The target is a HigB family toxin from Cyanophyceae, the toxic partner in a type II toxin-antitoxin system.

Target sequence: MHLISVGKLIKAAAQYPNTVEIVKNFAKKVENSNWRNLIDVQADYPSAEAVGRFTVFNIKGNRYRLILAIDYESQVASFKYFLNHADYSKDEWKNDPHY

The binder is a nanobody, numbered sequentially along its chain rather than by an antibody scheme.

Starting design: DVQLVESGGGVVQPGGSLRLSCVASGYTSSIVVLGWYRQAPGKEREKVAHIVFDGYIKYADSAKGRFTISRDESKNTVYLQMNSLRPEDTAAYYCRAVGLPPFTRYWGQGTLVTVSS

This is the structural model for those sequences.
């Protein structure tokens, strides 16, 4: 599955301590995966969930949320947000016009 | 609000080459994927190749080594260079775009490729 905006993901994660290697490994896992649906995603990331048109991943337990838009048919994922728990809970990311 | 127009189809002998073109117009800044599909008589439509707006390319196994997808951003055009054509490559070839989320699909009307002696 091809992940768009990997550079933006790394930059967003870098504003938090000790996140960059974890998101680089996450990006590699996405690139090496052929997820056909949310069930396949949850086999690799059991706490992943669909929220609106986005898929939300837990990073470092529940400290961070990584938010993707996934098109399973074209095998393309787009990075949207990397948020700490507090900012995720504000739900401001749901104002995205593609939510 | 995206329109796709294919051209370059025709009749060629086995071992020949063709270059297909697809011109995108309308709201083309919304396109994240451009690609080619084909449908042979009596078969399901299948992917041939696609290119993502960041330059990432994927080929179907049947296309690898013989077909090359490329893009001219200045002309909103995607190409499929088809070499070493075989009779089994005979099909209608369709340009397809995928937009930004929610990933709207856009199709061209197709161009016919016939490989026969």
């Amino acid at each position: 599955m091809h992940l768009i905006s990997v550079g933006k993901l790394i930059k967003a994660a870098a504003q938090y301590p000790n996140t960059v290697e974890i998101v680089k490994n996450f990006a590699k896992k996405v690139e090496n995966s052929n997820w056909r649906n949310l069930i396949d995603v949850q086999a690799d990331y059991p706490s992943a969930e669909a929220v609106g048109r986005f898929t939300v991943f837990n990073i470092k337990g529940n400290r961070y949320r990584l938010i993707l838009a996934i098109d399973y048919e074209s095998q393309v994922a787009s990075f949207k947000y990397f948020l700490n728990h507090a900012d995720y809970s504000k739900d401001e990311w749901k104002n995205d016009p593609h939510y | 609000d995206v329109q796709l127009v294919e051209s370059g189809g025709g009749v060629v002998q086995p071992g020949g080459s063709l270059r297909l073109s697809c011109v995108a117009s309308g709201y083309t800044s919304s396109i994240v994927v451009l690609g080619w599909y084909r449908q042979a008589p009596g078969k399901e439509r299948e992917k041939v190749a696609h290119i993502v707006f960041d330059g990432y390319i994927k080929y179907a196994d049947s296309a690898k080594g013989r077909f090359t997808i490329s893009r001219d951003e200045s002309k909103n055009t995607v190409y499929l260079q088809m070499n070493s054509l075989r009779p089994e490559d005979t099909a209608a070839y369709y340009c397809r775009a995928v937009g930004l989320p929610p990933f709207t699909r856009y199709w061209g009307q197709g161009t016919l490729v016939t490989v026969s002696s």

The site spans strand residues of the target (His2, Ile4, Ala69 to Asp71, Val76), a helical stretch (Glu73, Ser74) and loops (Arg53, Pro97, His98). At the start, the nanobody's CDR2 covers His2 and Ile4, while its CDR3 lies against Ala69 to Asp71, Arg53 and His98 and forms salt bridges with Asp71 and Glu73. Every structure here is predicted, and every binding outcome is computed from those structures rather than measured. Each mutant is built on the running best, initially the starting design, and compared with it.

Does the V33L, F103Q mutant outperform the running best at binding?

Prediction: No, they perform alike. In CDR1, Leu33 only grazes the target's Ser74 and Val76, as valine does. In CDR3, Gln103 trades phenylalanine's packing on Ala69, Ile70 and Asp71 for a hydrogen bond to the Ile70 backbone. The binder's Val32 and Leu100 gain packing, which may offset the missing ring. Neither substitution is kept.

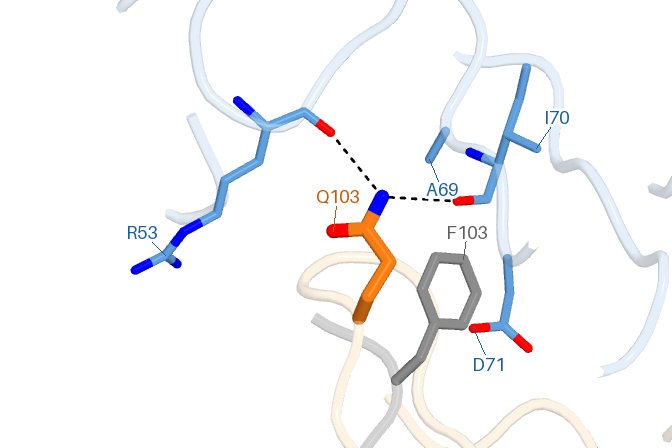
F103Q beside the target's Ala69, Ile70 and Asp71, with the old side chain gray, the new one orange and target residues blue. These views use one predicted model apiece and draw its polar contacts as dashes; some don't hold up in repeat predictions, and the text doesn't count them.

Can you tell whether F53V with R105Y affects how the binder binds the target?

Prediction: It seems to: binding weakens. Shrinking Phe53 in CDR2 to valine removes its packing on the target's Ile4. In CDR3, Tyr105 hydrogen-bonds to Asp71 and rests against it, but an uncharged side chain cannot replace arginine's salt bridges with Asp71 and Glu73. Either loss could be responsible, and both substitutions are dropped.

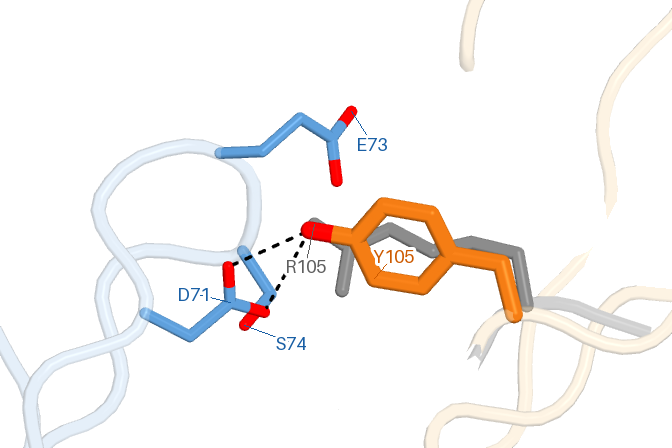
R105Y with the target's Asp71, Glu73 and Ser74.

Do V32L and V33I together do anything to binding at all?

Prediction: Yes, they strengthen it. Of these two CDR1 valines, one has no stable contact and the other only skims the target. Leu32 now reaches the target's Ile4, Ile33 settles on Val76, and the binder's Arg96 gains a hydrogen bond to Ser74. One extra carbon apiece plausibly fills gaps over this hydrophobic surface, though their shares cannot be separated. This mutant becomes the running best.

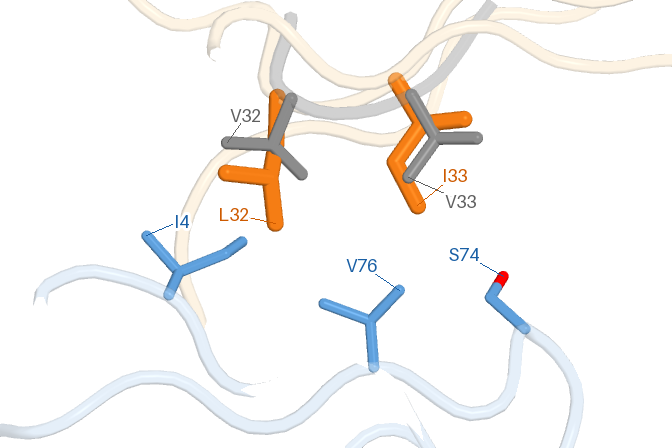
V32L and V33I with the target's Ile4, Ser74 and Val76.

Does L32F weaken the interaction between the binder and the target?

Prediction: Yes, it weakens the interaction greatly. Phenylalanine lies against the target's Ile4 just as leucine does, so the contacts do not explain the drop. A broad, rigid ring may fit this spot less well than a branched aliphatic chain. Leu32 stays.

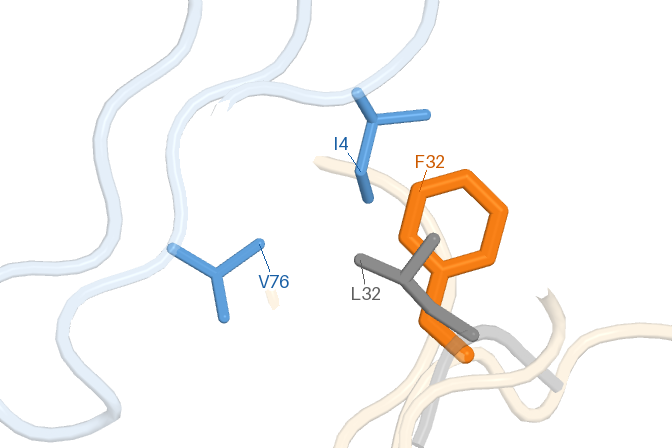
L32F with the target's Ile4 and Val76.

Does the I57K, V98T, T104P, R105K mutant outperform the running best?

Prediction: No, it underperforms. Binder positions 57 and 104 make no lasting contact before or after, and position 98 remains at the fringe of the target's Asp71 and Ser74. Lys105 keeps the salt bridge with Asp71 but loses Glu73, and the binder's Arg96 loses its bond to Ser74. Arginine's forked tip may span two acids better than lysine's single amine, but this mutant does not isolate that effect. The set is discarded.

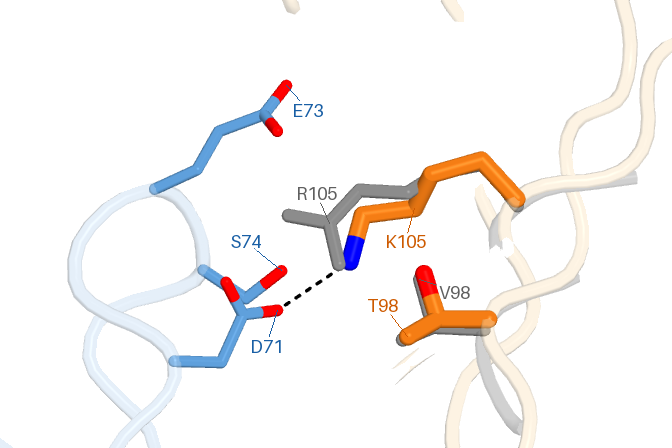
R105K and V98T with the target's Asp71, Glu73 and Ser74.

Can you tell whether V98T alone affects binding?

Prediction: It seems to: binding improves. Threonine resembles valine in shape and still only brushes the target's Asp71 and Ser74, though its hydroxyl may suit those polar neighbors. Elsewhere, the binder's His50 gains packing on Ser74 and its Leu100 on His98, while framework Tyr37 loses a hydrogen bond to Glu73. The benefit may therefore be indirect, and the previous mutant's setback probably comes from its other substitutions. V98T joins the running best.

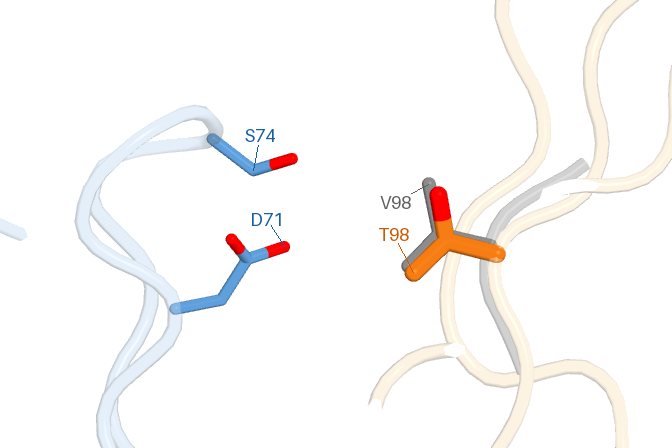
V98T with the target's Asp71 and Ser74.

Does Y56Q do anything to binding at all?

Prediction: Yes, it weakens it sharply. Gln56 in CDR2 still touches the target's His2, but lacks tyrosine's flat aromatic face. The binder's Leu32 also leaves Ile4, and its Pro101 loses a backbone hydrogen bond to His98. Tyrosine against histidine may thus help seat the wider interface. Tyr56 is retained.

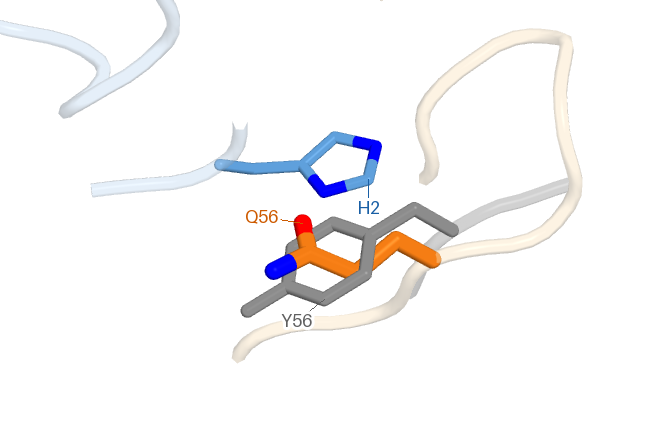
Y56Q with the target's His2.

Does P102R weaken the interaction between the binder and the target?

Prediction: No, the interaction is essentially unaffected. Like proline, Arg102 in CDR3 lies against the target's Arg53. It adds a hydrogen bond to the Pro97 backbone, but also brings two positive charges together. Neighboring CDR3 contacts are reshuffled, and the bond from the binder's Tyr37 to Glu73 returns. Gains and costs appear to cancel, so the running best is unchanged.

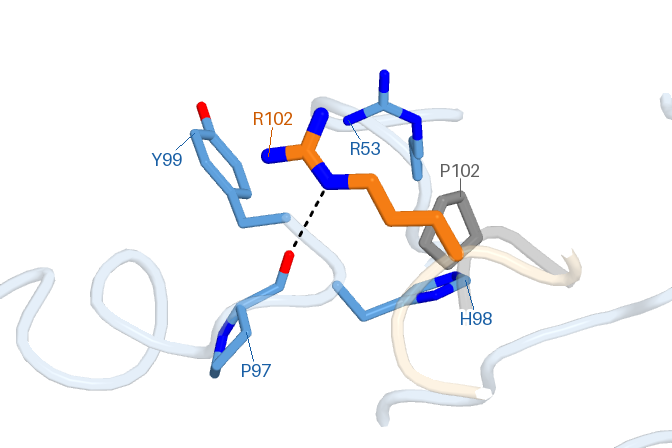
P102R with the target's Arg53, Pro97, His98 and Tyr99.

Does the V52G, Y56H, R96Q, L100E mutant outperform the running best?

Prediction: No, it underperforms badly. The binder has no reliable placement, so only the old contacts are informative. Its Val52 and Tyr56 cover the target's His2, with Val52 also on Ile4. Arg96 pairs with Glu73 and bonds to Ser74, and Leu100 rests on His98. Altering so many supports at once may be too much, and no single one can be blamed. All four substitutions are dropped.

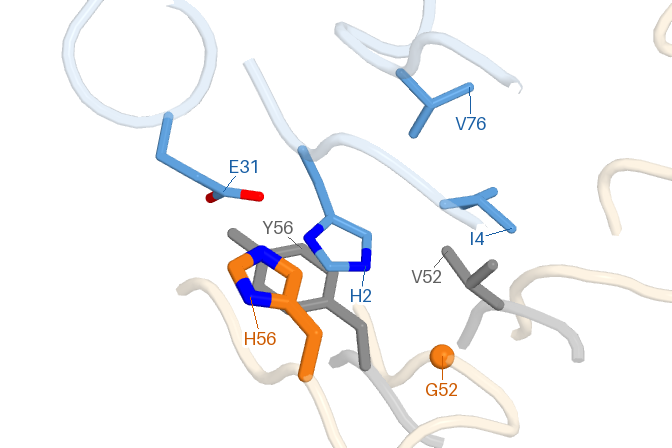
Y56H and V52G with the target's His2, Ile4 and Val76.

Can you tell whether combining L32F, L100F, P102S and F103D affects binding?

Prediction: It seems to: binding weakens greatly. CDR3 rearranges, with Phe100 leaving the target's His98 to spread over Ile4, Ala69 to Asp71 and Val76 to Ser78. Ser102 bonds through its backbone to Arg53. Asp103 gives up the ring's packing and sits near Asp71, where like charges probably repel. Phe32, already unfavorable alone, is off Ile4, as is the binder's Val52. Broad new packing evidently need not make up for such losses, and nothing is kept.

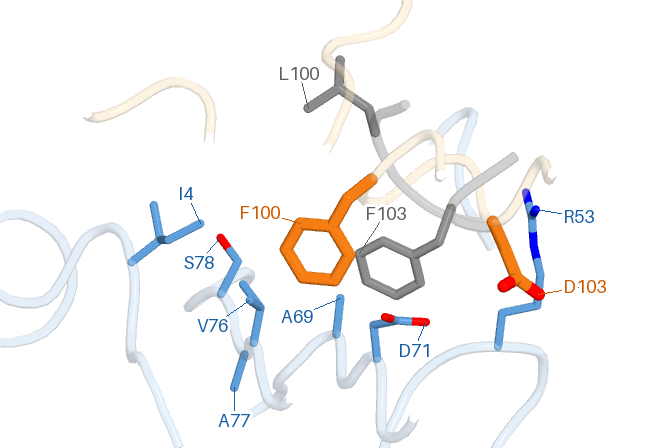
L100F and F103D with the target's Ile4, Arg53, Ala69, Asp71 and Val76.

Does V52M do anything to binding at all?

Prediction: Yes, it weakens it severely. Valine in CDR2 nestles against the target's His2 and Ile4, whereas with methionine no dependable complex emerges. Both side chains are hydrophobic, so the likely problem is shape, with the longer chain crowding a snug spot. Val52 stays.

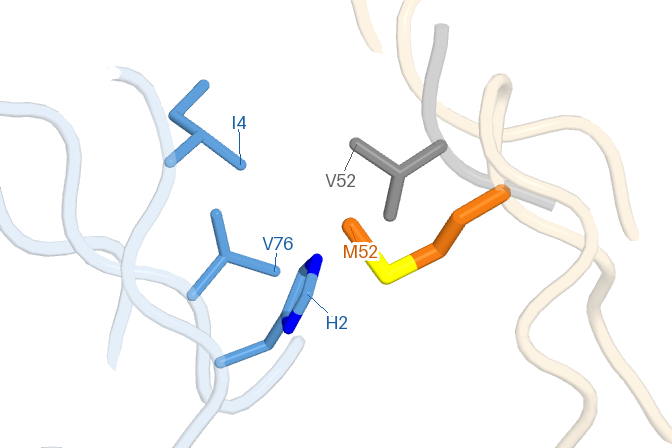
V52M with the target's His2, Ile4 and Val76.

Does L100Q weaken the interaction between the binder and the target?

Prediction: No, the interaction tightens. Glutamine leans on the target's His98 just as leucine does, so the contacts offer no clear explanation. A neutral polar side chain may be more comfortable on this part of CDR3, beside a histidine. L100Q enters the running best.

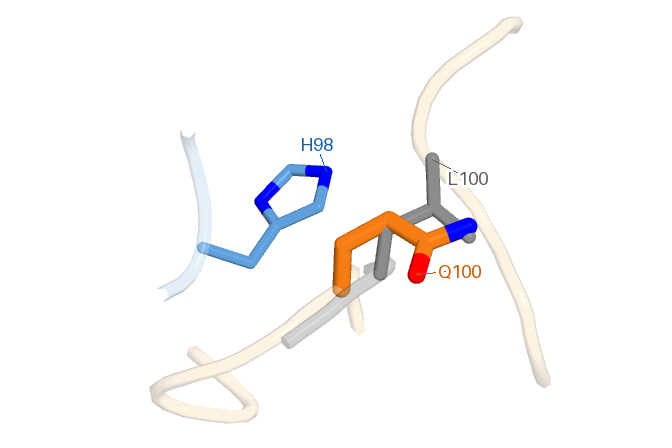
L100Q with the target's His98.

Does the I57T, G99T, P102R, T104P mutant outperform the running best?

Prediction: Yes, it outperforms. Arg102 remains close to the target's Arg53 and bonds to the Pro97 backbone, while its own backbone bonds to His98. The binder's Pro101 gains packing on Pro97 and its Phe103 on His98, although Gln100 leaves His98 and Pro101 loses its hydrogen bond there. Positions 57, 99 and 104 have no stable contact either way. Since P102R alone is neutral in an earlier design, Thr99 and Pro104 may help by shaping the loop, but that is untested. All four are carried forward.

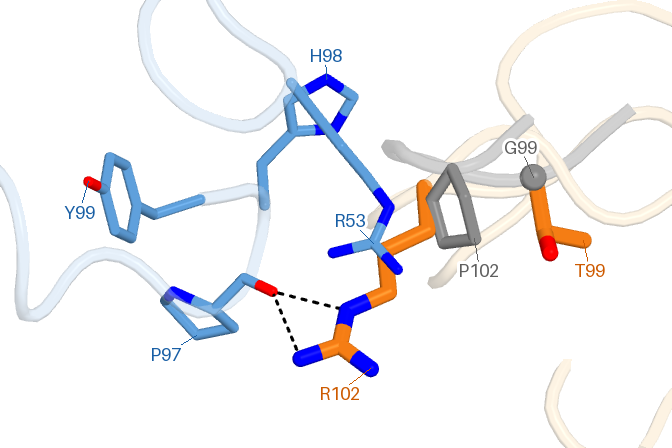
P102R and G99T with the target's Arg53, Pro97, His98 and Tyr99.

Can you tell whether L32V, D54S, Q100I and P101V together affect binding?

Prediction: They seem to: binding weakens drastically. No trustworthy pose remains. In the running best, Leu32 touches the target's Ile4, Asp54 hydrogen-bonds to His2, and Pro101 lies on Pro97 and His98, while Gln100 has no firm contact. Disturbing all three CDRs and removing a stiffening proline may unseat the binder, but the cause cannot be narrowed down. None is kept.

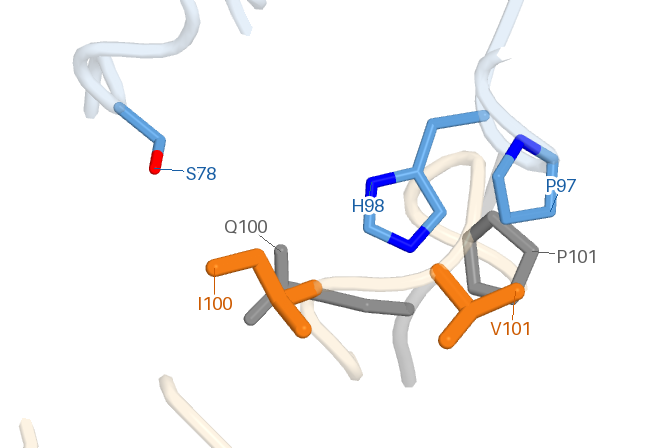
P101V and Q100I with the target's Ser78, Pro97 and His98.

Do F53W, Y56W, R102L and F103Y together do anything to binding?

Prediction: Yes, they weaken it greatly. The binder shifts on the target. Trp53 keeps little of phenylalanine's hold on Ile4, while Trp56 covers His2 and reaches Val76. Leu102 moves onto Ala69 to Asp71, and Tyr103 moves off them to Arg53. The binder's Tyr37 and Lys47 engage Glu73, but its Arg105 loses that partner, and Leu32 and Pro101 lose packing. The bulkier rings may force a poorer fit. The running best stands.

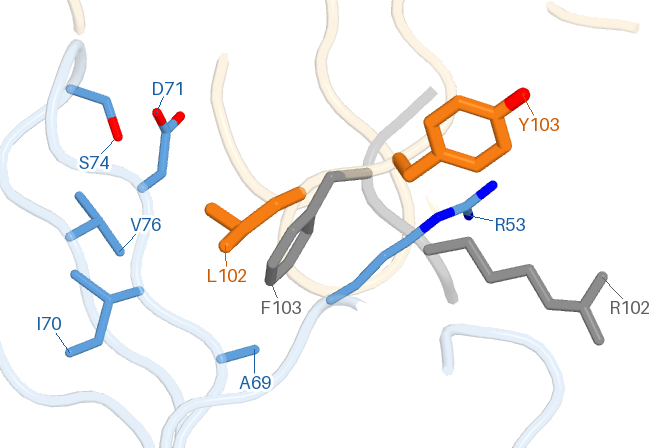
R102L and F103Y with the target's Arg53, Ala69, Ile70 and Asp71, the old binder overlaid on the new pose.

Does L32V with R96I weaken the interaction between the binder and the target?

Prediction: Yes, it weakens the interaction severely. The binder cannot be placed with confidence. Valine shortens the side chain that meets the target's Ile4, and isoleucine cannot form Arg96's salt bridge with Glu73. Because the starting design docks with Val32, the lost arginine is the likelier cause, though it is not changed alone. Both substitutions are dropped.

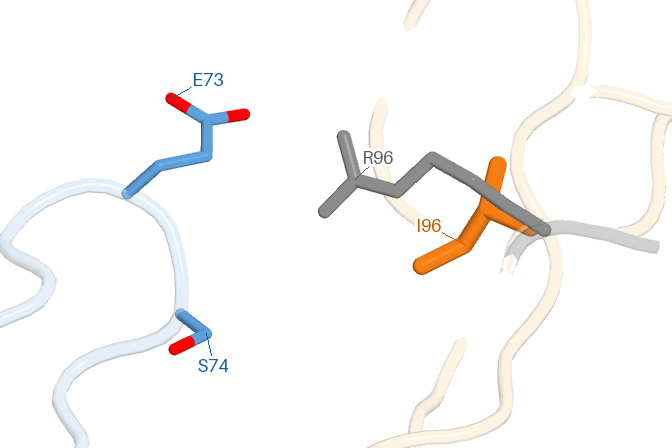
R96I with the target's Glu73 and Ser74.

Does the L32Y mutant outperform the running best at binding?

Prediction: No, it underperforms by a wide margin. Tyrosine keeps leucine's contact with the target's Ile4 and adds Val76, so lost packing at this position is not the explanation. Together with L32F, this suggests that an aromatic ring is a poor fit here. Leu32 stays.

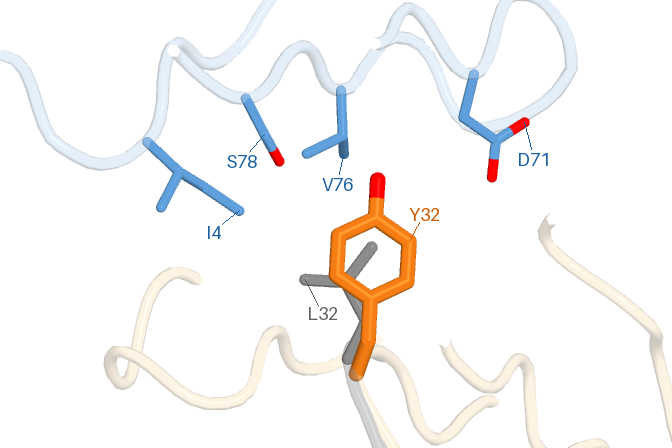
L32Y with the target's Ile4, Asp71, Val76 and Ser78.

The best design overall carries V32L, V33I, I57T, V98T, G99T, L100Q, P102R and T104P. Its interface is modelled with confidence, and it is predicted to bind far better than the start.

Final design: DVQLVESGGGVVQPGGSLRLSCVASGYTSSILILGWYRQAPGKEREKVAHIVFDGYTKYADSAKGRFTISRDESKNTVYLQMNSLRPEDTAAYYCRATTQPRFPRYWGQGTLVTVSS

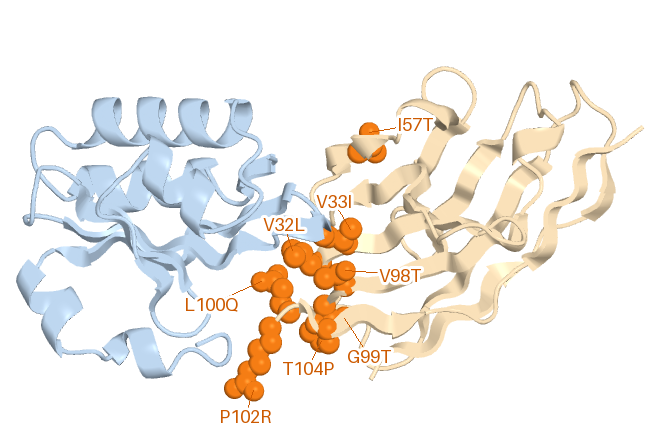
The final complex, with the target pale blue, the binder pale orange and side chains that differ from the start as orange spheres.

Over the target's His2, Ile4 and Val76, the predictions favor closely sized side chains: aliphatic Leu32 and Ile33, compact Val52 and aromatic Tyr56, accompanied by Phe53 on Ile4 and Asp54 bonding to His2. Opposite the acidic Asp71 and Glu73, they favor keeping arginines at binder positions 96 and 105, although neither is tested alone.

In the rest of CDR3, the favored design lays Phe103 across Ala69 to Asp71 and uses Pro101 and Arg102 to hold the target's Pro97 and His98. Neutral polar residues, Thr98 and Gln100, suit the margins.

The predictions argue most clearly against phenylalanine or tyrosine at binder position 32, methionine at 52 and glutamine at 56. With less certainty, they discourage removing the salt bridges, placing an acid near Asp71 or enlarging several rings at once.